# Fitting an antibody to a THUMP domain

How does an antibody grip a surface where acids, arginines and exposed hydrophobic side chains sit side by side? Any charge it covers loses water and needs a partner in return. That is the problem posed by the THUMP domain of a probable tRNA sulfurtransferase from Halobacterium salinarum.

Target: GRAADAAADTFGVVSASPAVSVAPDLDAISDALAAAARAHYDGGAFAVDARRAGTHDFDSHDVNRVGGDAVWAAVEDDFQPVVDLDDPDITFFVEVRDAEAFVFLTH

Starting antibody Fv: VH: EVQLVQSGAEVKKPGASVKVSCKASGYTFTDYYMHWVRQAPGQGLEWIGGISPGYGTKYYRRKFQGRVTMTADTSTSTVYMELSSLRSEDTAVYYCARFLGGSSSSEDDSEYWGQGTLVTVSS VL: DVQVTQSPSSLSASVGDRVTITCRSSQSHSDDDDGNYLSWYLHKPGKAPQLLIYDASTRASGVPDRFSGSGSGTDFTLTISSLQPEDFATYYCLQFDGFRSTFGQGTKVEIK

The two are predicted to dock like this:
């Protein structure tokens, strides 16, 4: 969609999934990341890469940390997940704005 | 009062493994990430990786992928760092640390470090 | 990989001197309001590192006013306004991006 296309251009990725829009809070973002991981993670190394603009009671580093935990928890029963921030097989992107957050991914 | 107490010094041969422990007290163990940092003689500080004791999530610096394993035992509030296939370059003081900003808690903005564990790898 | 470069690698100074240490990150987070978290540490042989400054400019609890940090983006500075005998140590910057931490190579501050 539009958010995924804009995010792909911003992050410099080749392609991205359709973005999921959620409330801009850690619980909603974590739920969206867990769902994305269940749907698309198939083993290998992952990373969570967030950026944030606006005013929130958390920062993008909180999103990376809490989001990474959410992805890990979502897939650990079926896989042996690995986090690799330099050369991941899949990256879960989060873009946090004033009124909404977008969750999307690339392979 | 927060304390991080590490296991004692180790002497190992090349090719062996070492497992260093870090026992935490004075805070909710599962709410905070634990990090490992080392310093080789004459070298600077080097981050190795980190673990979420609550979730079990593990983050390793790429250089250590495949050689390092971090685990946590919530029943003893202890984190372990195991480094395998040791080389002389792995001789260092190893620290565990609870970095500032690693919790959803409203606790103060303090950072805590273990006392360090000297690991010597010699043939 | 993120590279973090400190300057200078070492310096000699006297008690009372103003000392400035710089840190440059190879990555910019100009597309993120939070940017890179940048911390400064003091480290003496036989002791654990001590946090001095976090979030580029905020002094950690109990750190004297003579320590100050500034900068944003890729360029950061630690300043010691009037060097004291206990300040002779090695100083490190640390970049933290939520998961990964990267130390600068260190700056040794020695007595002249």
């Amino acid at each position: 969609g539009r958010a995924a296309d804009a995010a792909a251009d911003t992050f410099g990725v080749v392609s991205a999934s359709p973005a999921v829009s959620v409330a801009p809070d850690l619980d909603a973002i974590s739920d969206a990341l867990a769902a994305a991981a269940r749907a698309h993670y198939d083993g290998g190394a992952f990373a969570v890469d967030a950026r944030r603009a606006g005013t929130h009671d958390f920062d993008s580093h909180d999103v990376n940390r809490v989001g990474g935990d959410a992805v890990w928890a979502a897939v650990e029963d079926d896989f042996q997940p690995v986090v690799d921030l330099d050369d991941p097989d899949i990256t879960f992107f989060v873009e946090v704005r004033d009124a909404e957050a977008f969750v999307f991914l690339t392979h | 009062e927060v304390q991080l107490v590490q296991s004692g010094a180790e002497v190992k041969k090349p090719g062996a493994s070492v497992k260093v422990s870090c026992k935490a007290s004075g805070y909710t163990f599962t709410d905070y990430y634990m990090h490992w940092v080392r310093q080789a003689p004459g070298q600077g500080l080097e981050w190795i990786g980190g673990i979420s004791p609550g979730y079990g999530t593990k983050y390793y610096r790429r250089k250590f992928q495949g050689r390092v394993t971090m685990t946590a035992d919530t029943s003893t509030s202890t984190v372990y760092m195991e480094l395998s296939s040791l080389r002389s370059e792995d001789t260092a003081v190893y620290y565990c640390a609870r970095f500032l900003g690693g919790s959803s808690s409203s606790e103060d903005d303090s950072e805590y470090w273990g006392q360090g564990t000297l690991v010597t790898v010699s043939s | 990989d993120v590279q973090v470069t400190q300057s200078p690698s070492s310096l000699s100074a006297s008690v009372g001197d103003r000392v400035t240490i710089t840190c440059r990150s190879s990555q910019s987070h100009s597309d993120d309001d939070d940017g890179n978290y940048l911390s400064w540490y003091l480290h003496k042989p036989g002791k654990a590192p001590q946090l001095l400054i976090y979030d580029a400019s905020t002094r950690a609890s109990g750190v004297p006013d003579r320590f100050s940090g500034s900068g944003s983006g890729t360029d950061f500075t630690l300043t010691i306004s009037s060097l004291q005998p206990e300040d002779f140590a090695t100083y490190y910057c640390l970049q933290f991006d939520g998961f990964r931490s990267t130390f600068g190579q260190g700056t040794k501050v020695e007595i002249k």

All structures and changes in binding here are computed, with nothing measured at the bench. Numbering runs sequentially along each chain. Each variant is made from, and compared with, the best design so far, called the reference.

## 1. Two glycines

Problem: Heavy-chain G101 grazes target R65, and the light-chain G98 backbone hydrogen-bonds to target H61. What do heavy-chain G101Y and light-chain G98S change?

Solution: Predicted binding is about the same, so the reference stays. The tyrosine hydrogen-bonds to target R65 and the serine to target N64, but packing lost nearby may offset both.

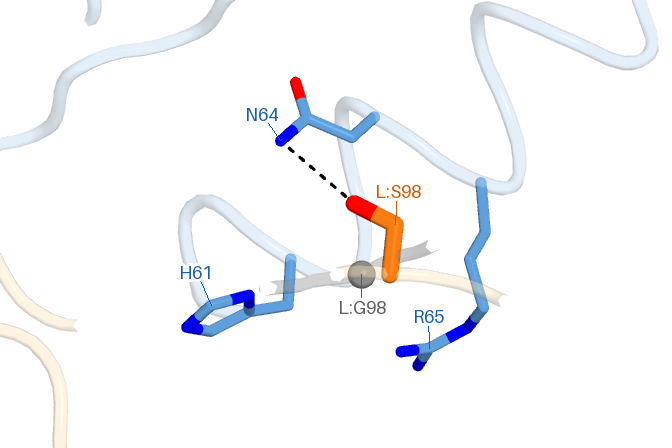
Light-chain G98S, old residue gray and new orange, with target H61, N64 and R65 in blue. Only one of the repeated predictions is pictured each time, with dashes for its possible hydrogen bonds; the text goes by what most predictions agree on, which may be fewer bonds.

## 2. Branched side chains in CDR-H2

Problem: Heavy-chain T57 and K58 lie against target W72, and the threonine hydrogen-bonds to target D69. Do heavy-chain T57I and K58V help?

Solution: This is a comparable predicted binder and is set aside. In a shifted pose, the isoleucine meets target G68, W72 and V83, while the valine finds no lasting partner. New contacts seemingly just balance the lost bonds to target D69 and D84.

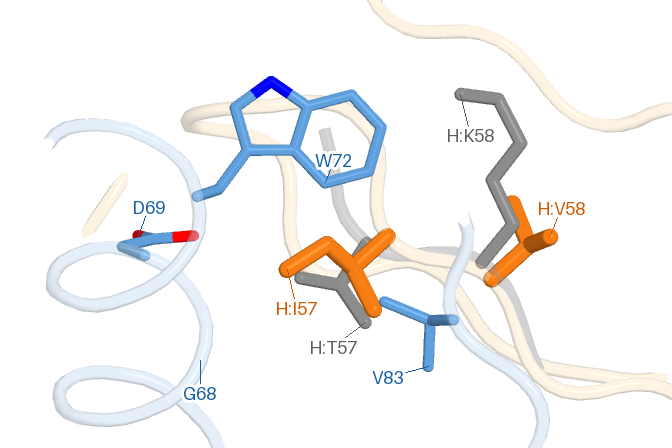
Heavy-chain T57I and K58V near target G68, D69, W72 and V83, with the old binder overlaid on the new pose.

## 3. Arginine and isoleucine

Problem: Heavy-chain K58 touches target W72, while heavy-chain S103 hardly reaches target R65. What follows from heavy-chain K58R and S103I?

Solution: A poorer predicted binder results, and both edits are dropped. The arginine keeps target W72, and the isoleucine reaches target L26, D62 and V66. Covering that acid with hydrocarbon may be costly.

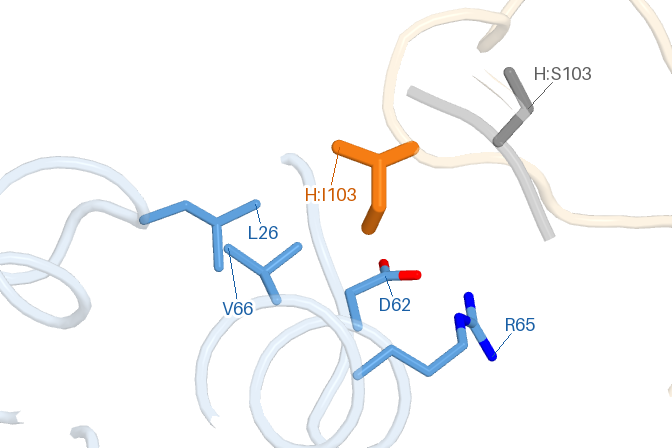
Heavy-chain S103I with target L26, D62, R65 and V66.

## 4. Charges across several loops

Problem: Heavy-chain Y33 and Y55 contact target D69, heavy-chain G101 grazes target R65, and light-chain D33 follows target R52 to G54. How do heavy-chain Y33R, Y55K and G101Q fare with light-chain D33E?

Solution: The variant is a far poorer predicted binder and is discarded. It cannot be placed reliably on the target, so its contacts are unknown. Perhaps flexible cations cannot replace the two rings' packing.

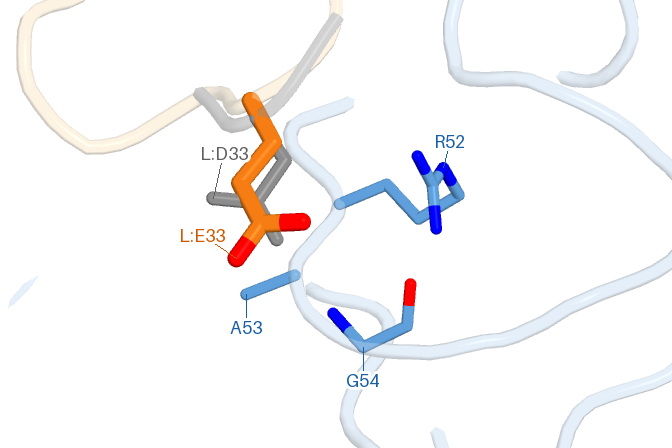
Light-chain D33E with target R52, A53 and G54.

## 5. Around the helix arginine

Problem: Heavy-chain Y33 and light-chain F99 press on target R65, which heavy-chain G102 skims; light-chain G98 bonds to target H61. What about heavy-chain Y33F and G102I with light-chain G98S and F99D?

Solution: Predicted binding hardly moves, and nothing is kept. The aspartate forms a salt bridge with target R65, and the isoleucine meets target D59 and H61. Hydrogen bonds lost at the other two positions, to target D69 and H61, may cancel those gains.

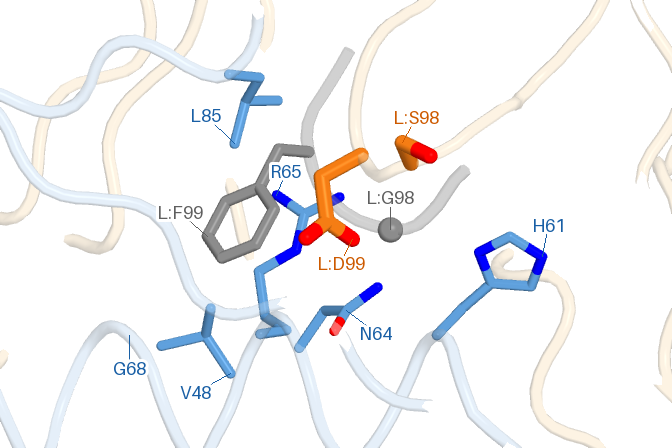
Light-chain F99D and G98S with target H61, N64, R65 and L85.

## 6. Valine and three polar residues

Problem: Light-chain D31 pairs with target R51, light-chain G98 bonds to target H61, and light-chain F99 covers target N64, R65, G68 and L85. Heavy-chain S103 skims target R65. What do light-chain D31Q, G98S and F99T do alongside heavy-chain S103V?

Solution: They give a better predicted binder, the new reference. The glutamine hydrogen-bonds to target R51, the serine keeps the backbone bond and nestles against target H61 and N64, and the threonine touches target R65. The valine makes little contact. Small polar residues may suit this helix, though no edit is isolated.

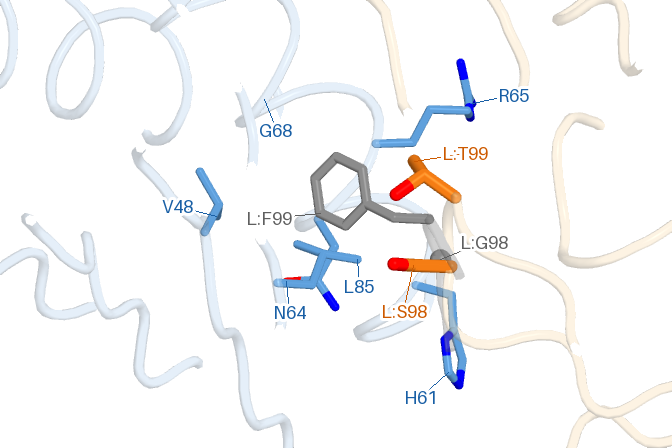
Light-chain F99T and G98S with target H61, N64, R65 and L85.

## 7. Phenylalanines in CDR-H3

Problem: Neither heavy-chain F99 nor S106 touches the target consistently. Do heavy-chain F99L and S106F matter?

Solution: Yes, this is a better predicted binder, and both carry forward. Neither new residue gains a steady partner, so contacts do not explain it; loop shape might.

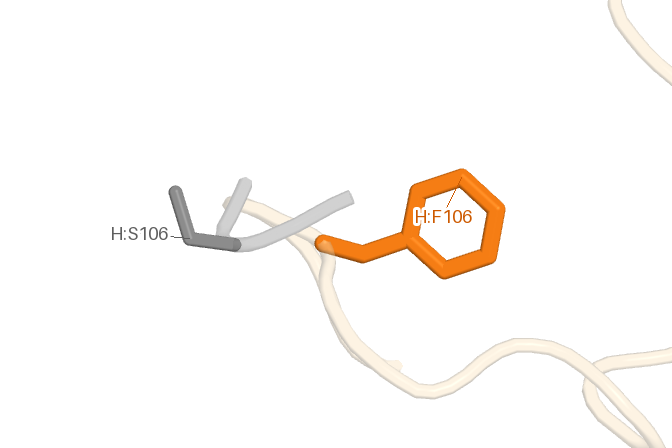
Heavy-chain S106F, with the old binder overlaid on the new pose and no target residue close enough to draw.

## 8. Moving tyrosines

Problem: Heavy-chain Y59 rests on target V83 and L85. Light-chain H29, D33 and Y37 hydrogen-bond to target R51, R52 and D59, respectively. What comes of heavy-chain Y59I with light-chain H29D, D33Y and Y37N?

Solution: A similar predicted binder leaves the reference in place. The isoleucine retains target V83 and the new tyrosine keeps the backbone bond to target R52, while the other two largely disengage. Fresh CDR-H3 contacts may compensate.

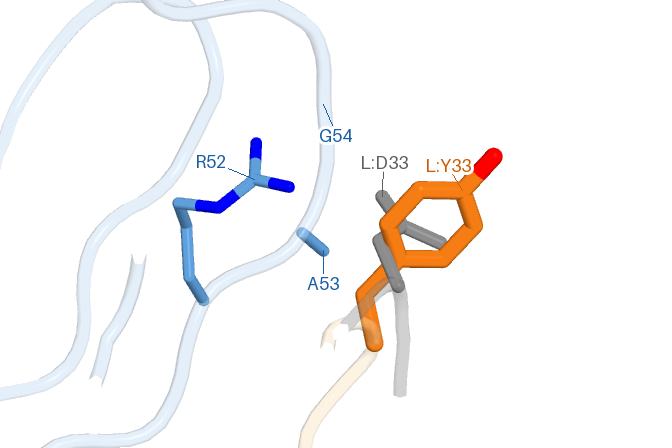
Light-chain D33Y with target R52, A53 and G54.

## 9. An amide and an indole

Problem: Light-chain D34 forms a salt bridge with target R52 and hydrogen-bonds to target S60, close to the like-charged target D59. Heavy-chain G102 skims target D62 and R65. How do light-chain D34N and heavy-chain G102W fare?

Solution: The result is a far poorer predicted binder and is dropped. The pose moves, leaving the asparagine scarcely touching target R52 and the tryptophan grazing target R65. The carboxylate probably anchors its loop, although the added bulk may also hurt.

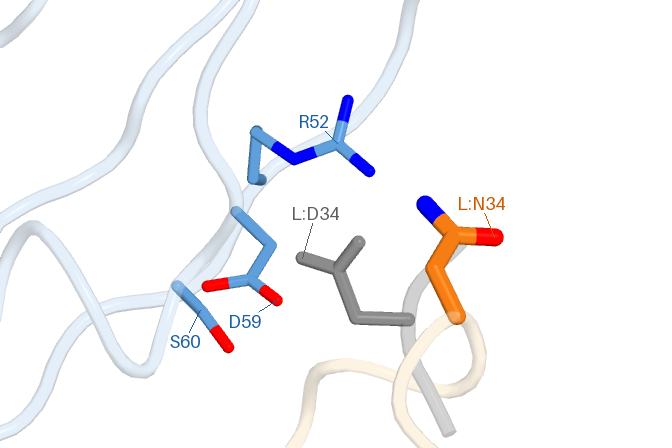
Light-chain D34N with target R52, D59 and S60.

## 10. Hydrophobic residues in CDR-L1

Problem: Light-chain D34 holds target R52 and S60, and light-chain N36 brushes target H61. What happens with light-chain D34Y and N36I?

Solution: Again we get a far poorer predicted binder and keep neither edit. The tyrosine touches target N64 and bonds to target S60 through its backbone, while the isoleucine lacks a partner. Both replacements of this aspartate lose its salt bridge, suggesting a shared cause.

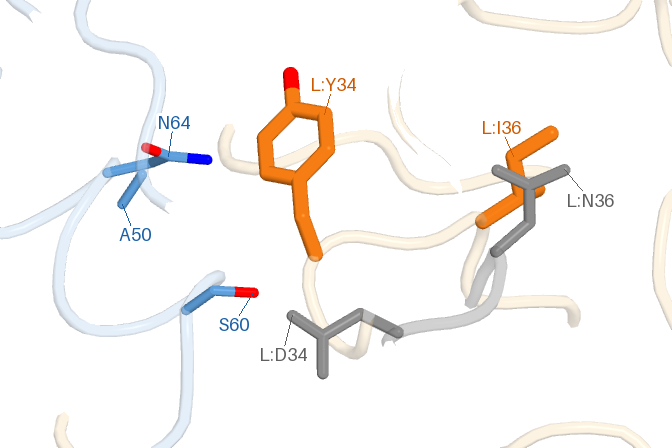
Light-chain D34Y and N36I near target A50, S60 and N64, with the old binder overlaid on the new pose.

## 11. An arginine in CDR-L1

Problem: Light-chain H29 and Y37 hydrogen-bond to target R51 and D59, respectively. Do light-chain H29T and Y37R improve on that?

Solution: Predicted binding stays level, and the reference stands. The arginine bridges target D59 and D62, but the threonine gives up target R51, and light-chain D33 loses its backbone bond to target R52. The trade appears even.

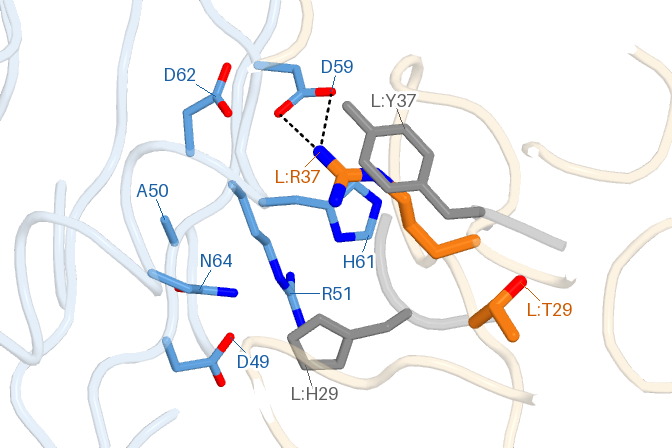
Light-chain Y37R and H29T with target R51, D59, H61 and D62.

## 12. Exchanging lysine and arginine

Problem: Heavy-chain K58 touches target W72; light-chain S98, T99 and R100 engage target N64, R65 and D86, respectively. What of heavy-chain K58R with light-chain S98T, T99M and R100K?

Solution: This roughly equal predicted binder is not adopted. The new lysine preserves the salt bridge to target D86, suggesting that either cation serves. Methionine packing against target N64 may offset the serine's lost hydrogen bond.

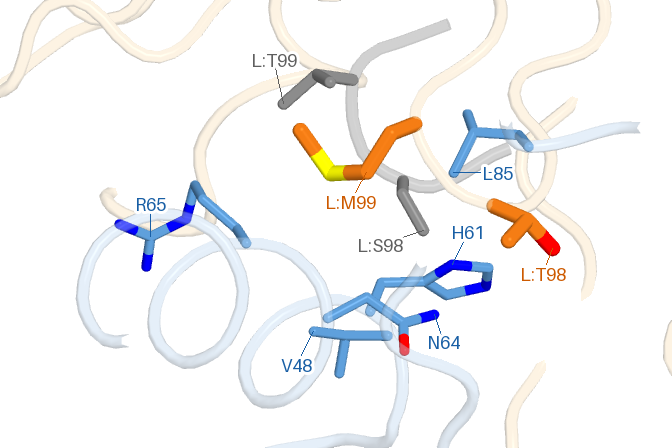
Light-chain S98T and T99M with target H61, N64, R65 and L85.

## 13. Along the strand

Problem: Light-chain S30 has no regular partner, while light-chain D33 hydrogen-bonds to the backbone of target R52 and G54. What do light-chain S30V and D33F bring?

Solution: They make a poorer predicted binder and are left behind. The valine meets target D49, and the phenylalanine touches only target A53. Lost strand bonds may contribute, but variants 8 and 11 each tolerate losing one, so hydrocarbon beside an acid is also suspect.

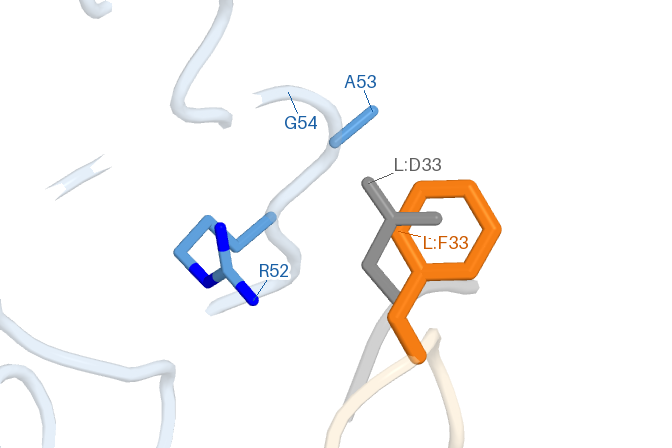
Light-chain D33F with target R52, A53 and G54.

## 14. Rings in CDR-H2

Problem: Heavy-chain K58 lies on target W72, and heavy-chain Y59 on target V83 and L85. Does this hydrophobic patch suit heavy-chain K58F and Y59W?

Solution: The pair yields a far poorer predicted binder and is discarded. No trustworthy pose emerges, so crowding by adjacent large rings is only a guess.

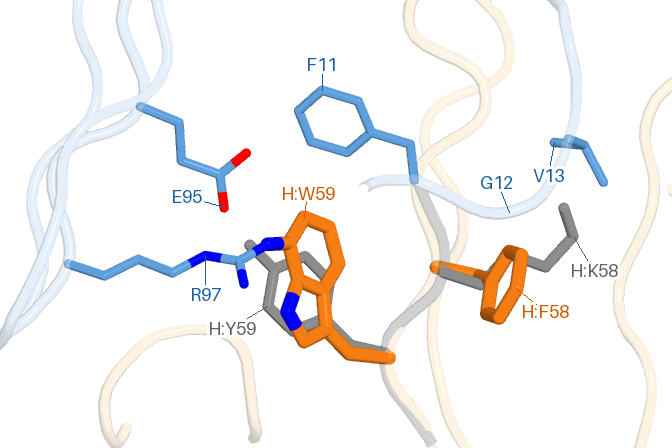
Heavy-chain Y59W and K58F near target F11, V13, E95 and R97, with the old binder overlaid on the new pose.

## 15. Valine and threonine

Problem: Heavy-chain K58 still touches target W72, and light-chain S30 has no stable contact. What do heavy-chain K58V and light-chain S30T do?

Solution: A better predicted binder emerges and becomes the reference. The valine rests on target W72, the threonine stays unpartnered, and heavy-chain S52 replaces heavy-chain Y33 in bonding to target D69. Compact hydrocarbon may suit the indole, but context matters: in variant 2 the same valine loses contact.

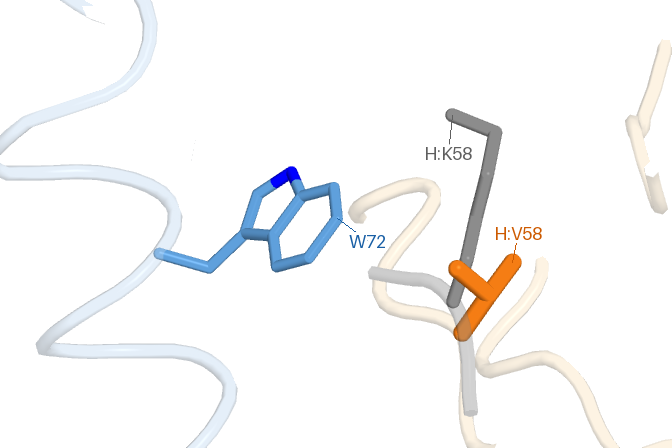
Heavy-chain K58V with target W72.

## 16. Glycine and leucine in CDR-L3

Problem: Light-chain S98 bonds to target H61 and N64, and light-chain T99 touches target R65. How do light-chain S98G and T99L compare?

Solution: The variant is a poorer predicted binder, so the reference holds. The leucine adds target L85, but the glycine gives up target N64. That loss plausibly outweighs the extra packing.

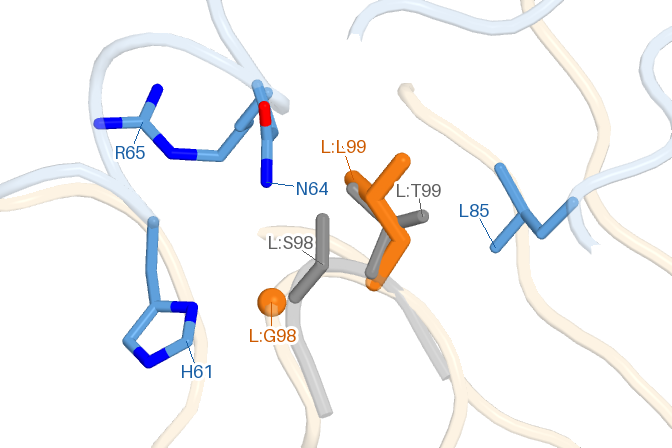
Light-chain S98G and T99L with target H61, N64, R65 and L85.

## 17. Tyrosine and serine

Problem: Heavy-chain G101 grazes target R65, and light-chain T30 lacks a partner. What follows from heavy-chain G101Y and light-chain T30S?

Solution: Predicted binding is essentially unchanged, and neither is kept. The tyrosine only brushes target H61 and the serine stays free, which may explain the indifference.

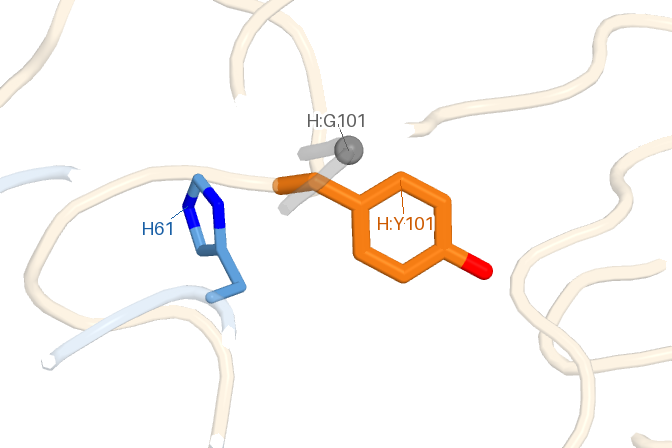
Heavy-chain G101Y with target H61.

## 18. Beside two aspartates

Problem: Heavy-chain S104 hydrogen-bonds to target D62; light-chain R100 lies on target L85 and pairs with target D86. What do heavy-chain S104G and light-chain R100L change?

Solution: They produce a far poorer predicted binder and are dropped. The glycine loses contact, and the leucine covers target L85 and D86 without balancing the charge. Removing partners from two acids is the likely cost.

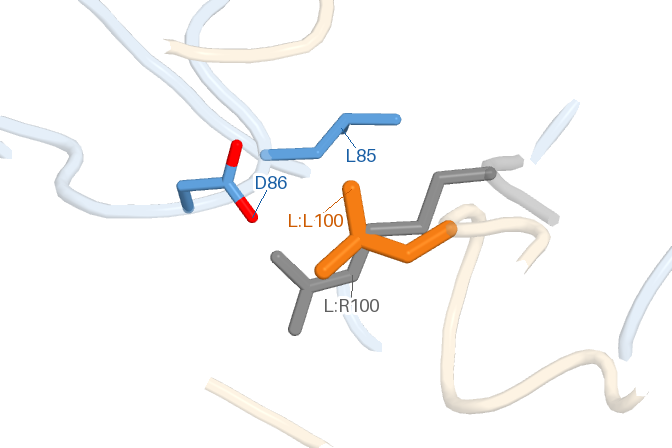
Light-chain R100L near target L85 and D86, with the old binder overlaid on the new pose.

## 19. Redistributing bulk

Problem: Heavy-chain S52 and S104 bond to target D69 and D62, respectively. Light-chain T99 touches target R65, which light-chain F96 skims. What about heavy-chain S52M and S104W with light-chain F96S and T99W?

Solution: This is a poorer predicted binder and is not retained. The methionine meets target D69, the heavy-chain tryptophan target D57, and the light-chain tryptophan target N64, R65, V83 and L85. Broader packing apparently cannot repay the serines' lost hydrogen bonds.

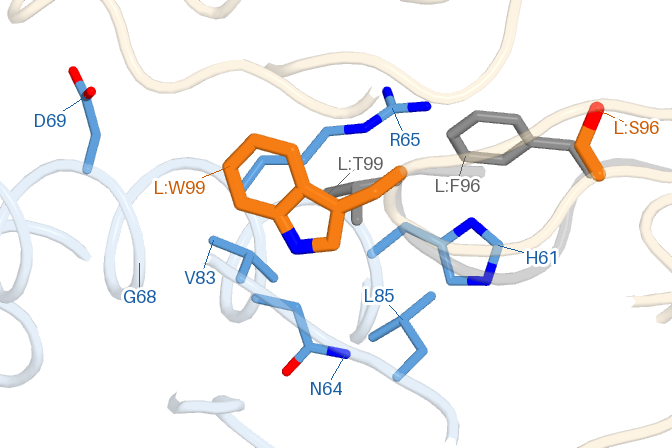
Light-chain T99W and F96S with target H61, N64, R65, V83 and L85.

## What does this target want?

The best design is variant 15, a far better predicted binder than the start, with a confidently modelled interface. It carries heavy-chain K58V, F99L, S103V and S106F, and light-chain S30T, D31Q, G98S and F99T.

Final design: VH: EVQLVQSGAEVKKPGASVKVSCKASGYTFTDYYMHWVRQAPGQGLEWIGGISPGYGTVYYRRKFQGRVTMTADTSTSTVYMELSSLRSEDTAVYYCARLLGGVSSFEDDSEYWGQGTLVTVSS VL: DVQVTQSPSSLSASVGDRVTITCRSSQSHTQDDDGNYLSWYLHKPGKAPQLLIYDASTRASGVPDRFSGSGSGTDFTLTISSLQPEDFATYYCLQFDSTRSTFGQGTKVEIK

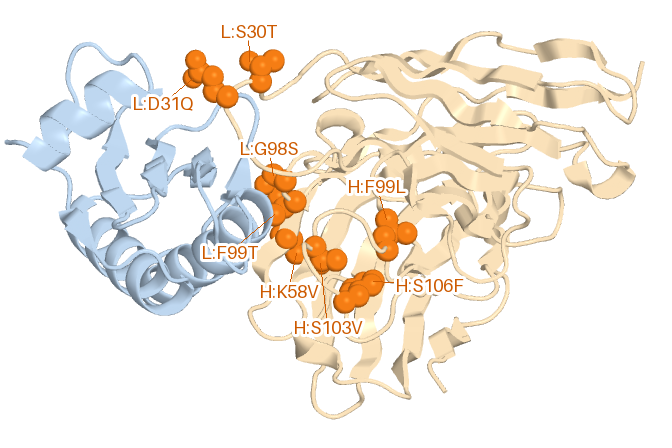
The final complex, target pale blue and binder pale orange, with side chains that differ from the start as orange spheres.

The predictions favor two charged anchors: an aspartate at light-chain 34 for target R52 and S60, and a cation at light-chain 100 for target D86. Along the target helix they favor small hydroxyl residues, with light-chain S98 and T99 facing target H61, N64 and R65, and heavy-chain S52, T57 and S104 bonding to target D69 or D62. Moderate bulk suits the hydrophobic patch, where heavy-chain V58 meets target W72 and heavy-chain Y59 meets target V83.

They disfavor removing either anchor, replacing heavy-chain Y33 and Y55 with cations, enlarging heavy-chain 58 and 59 together into big rings, and trading an acid's polar partner for hydrocarbon. Because the edits come in groups, each of these preferences remains an inference.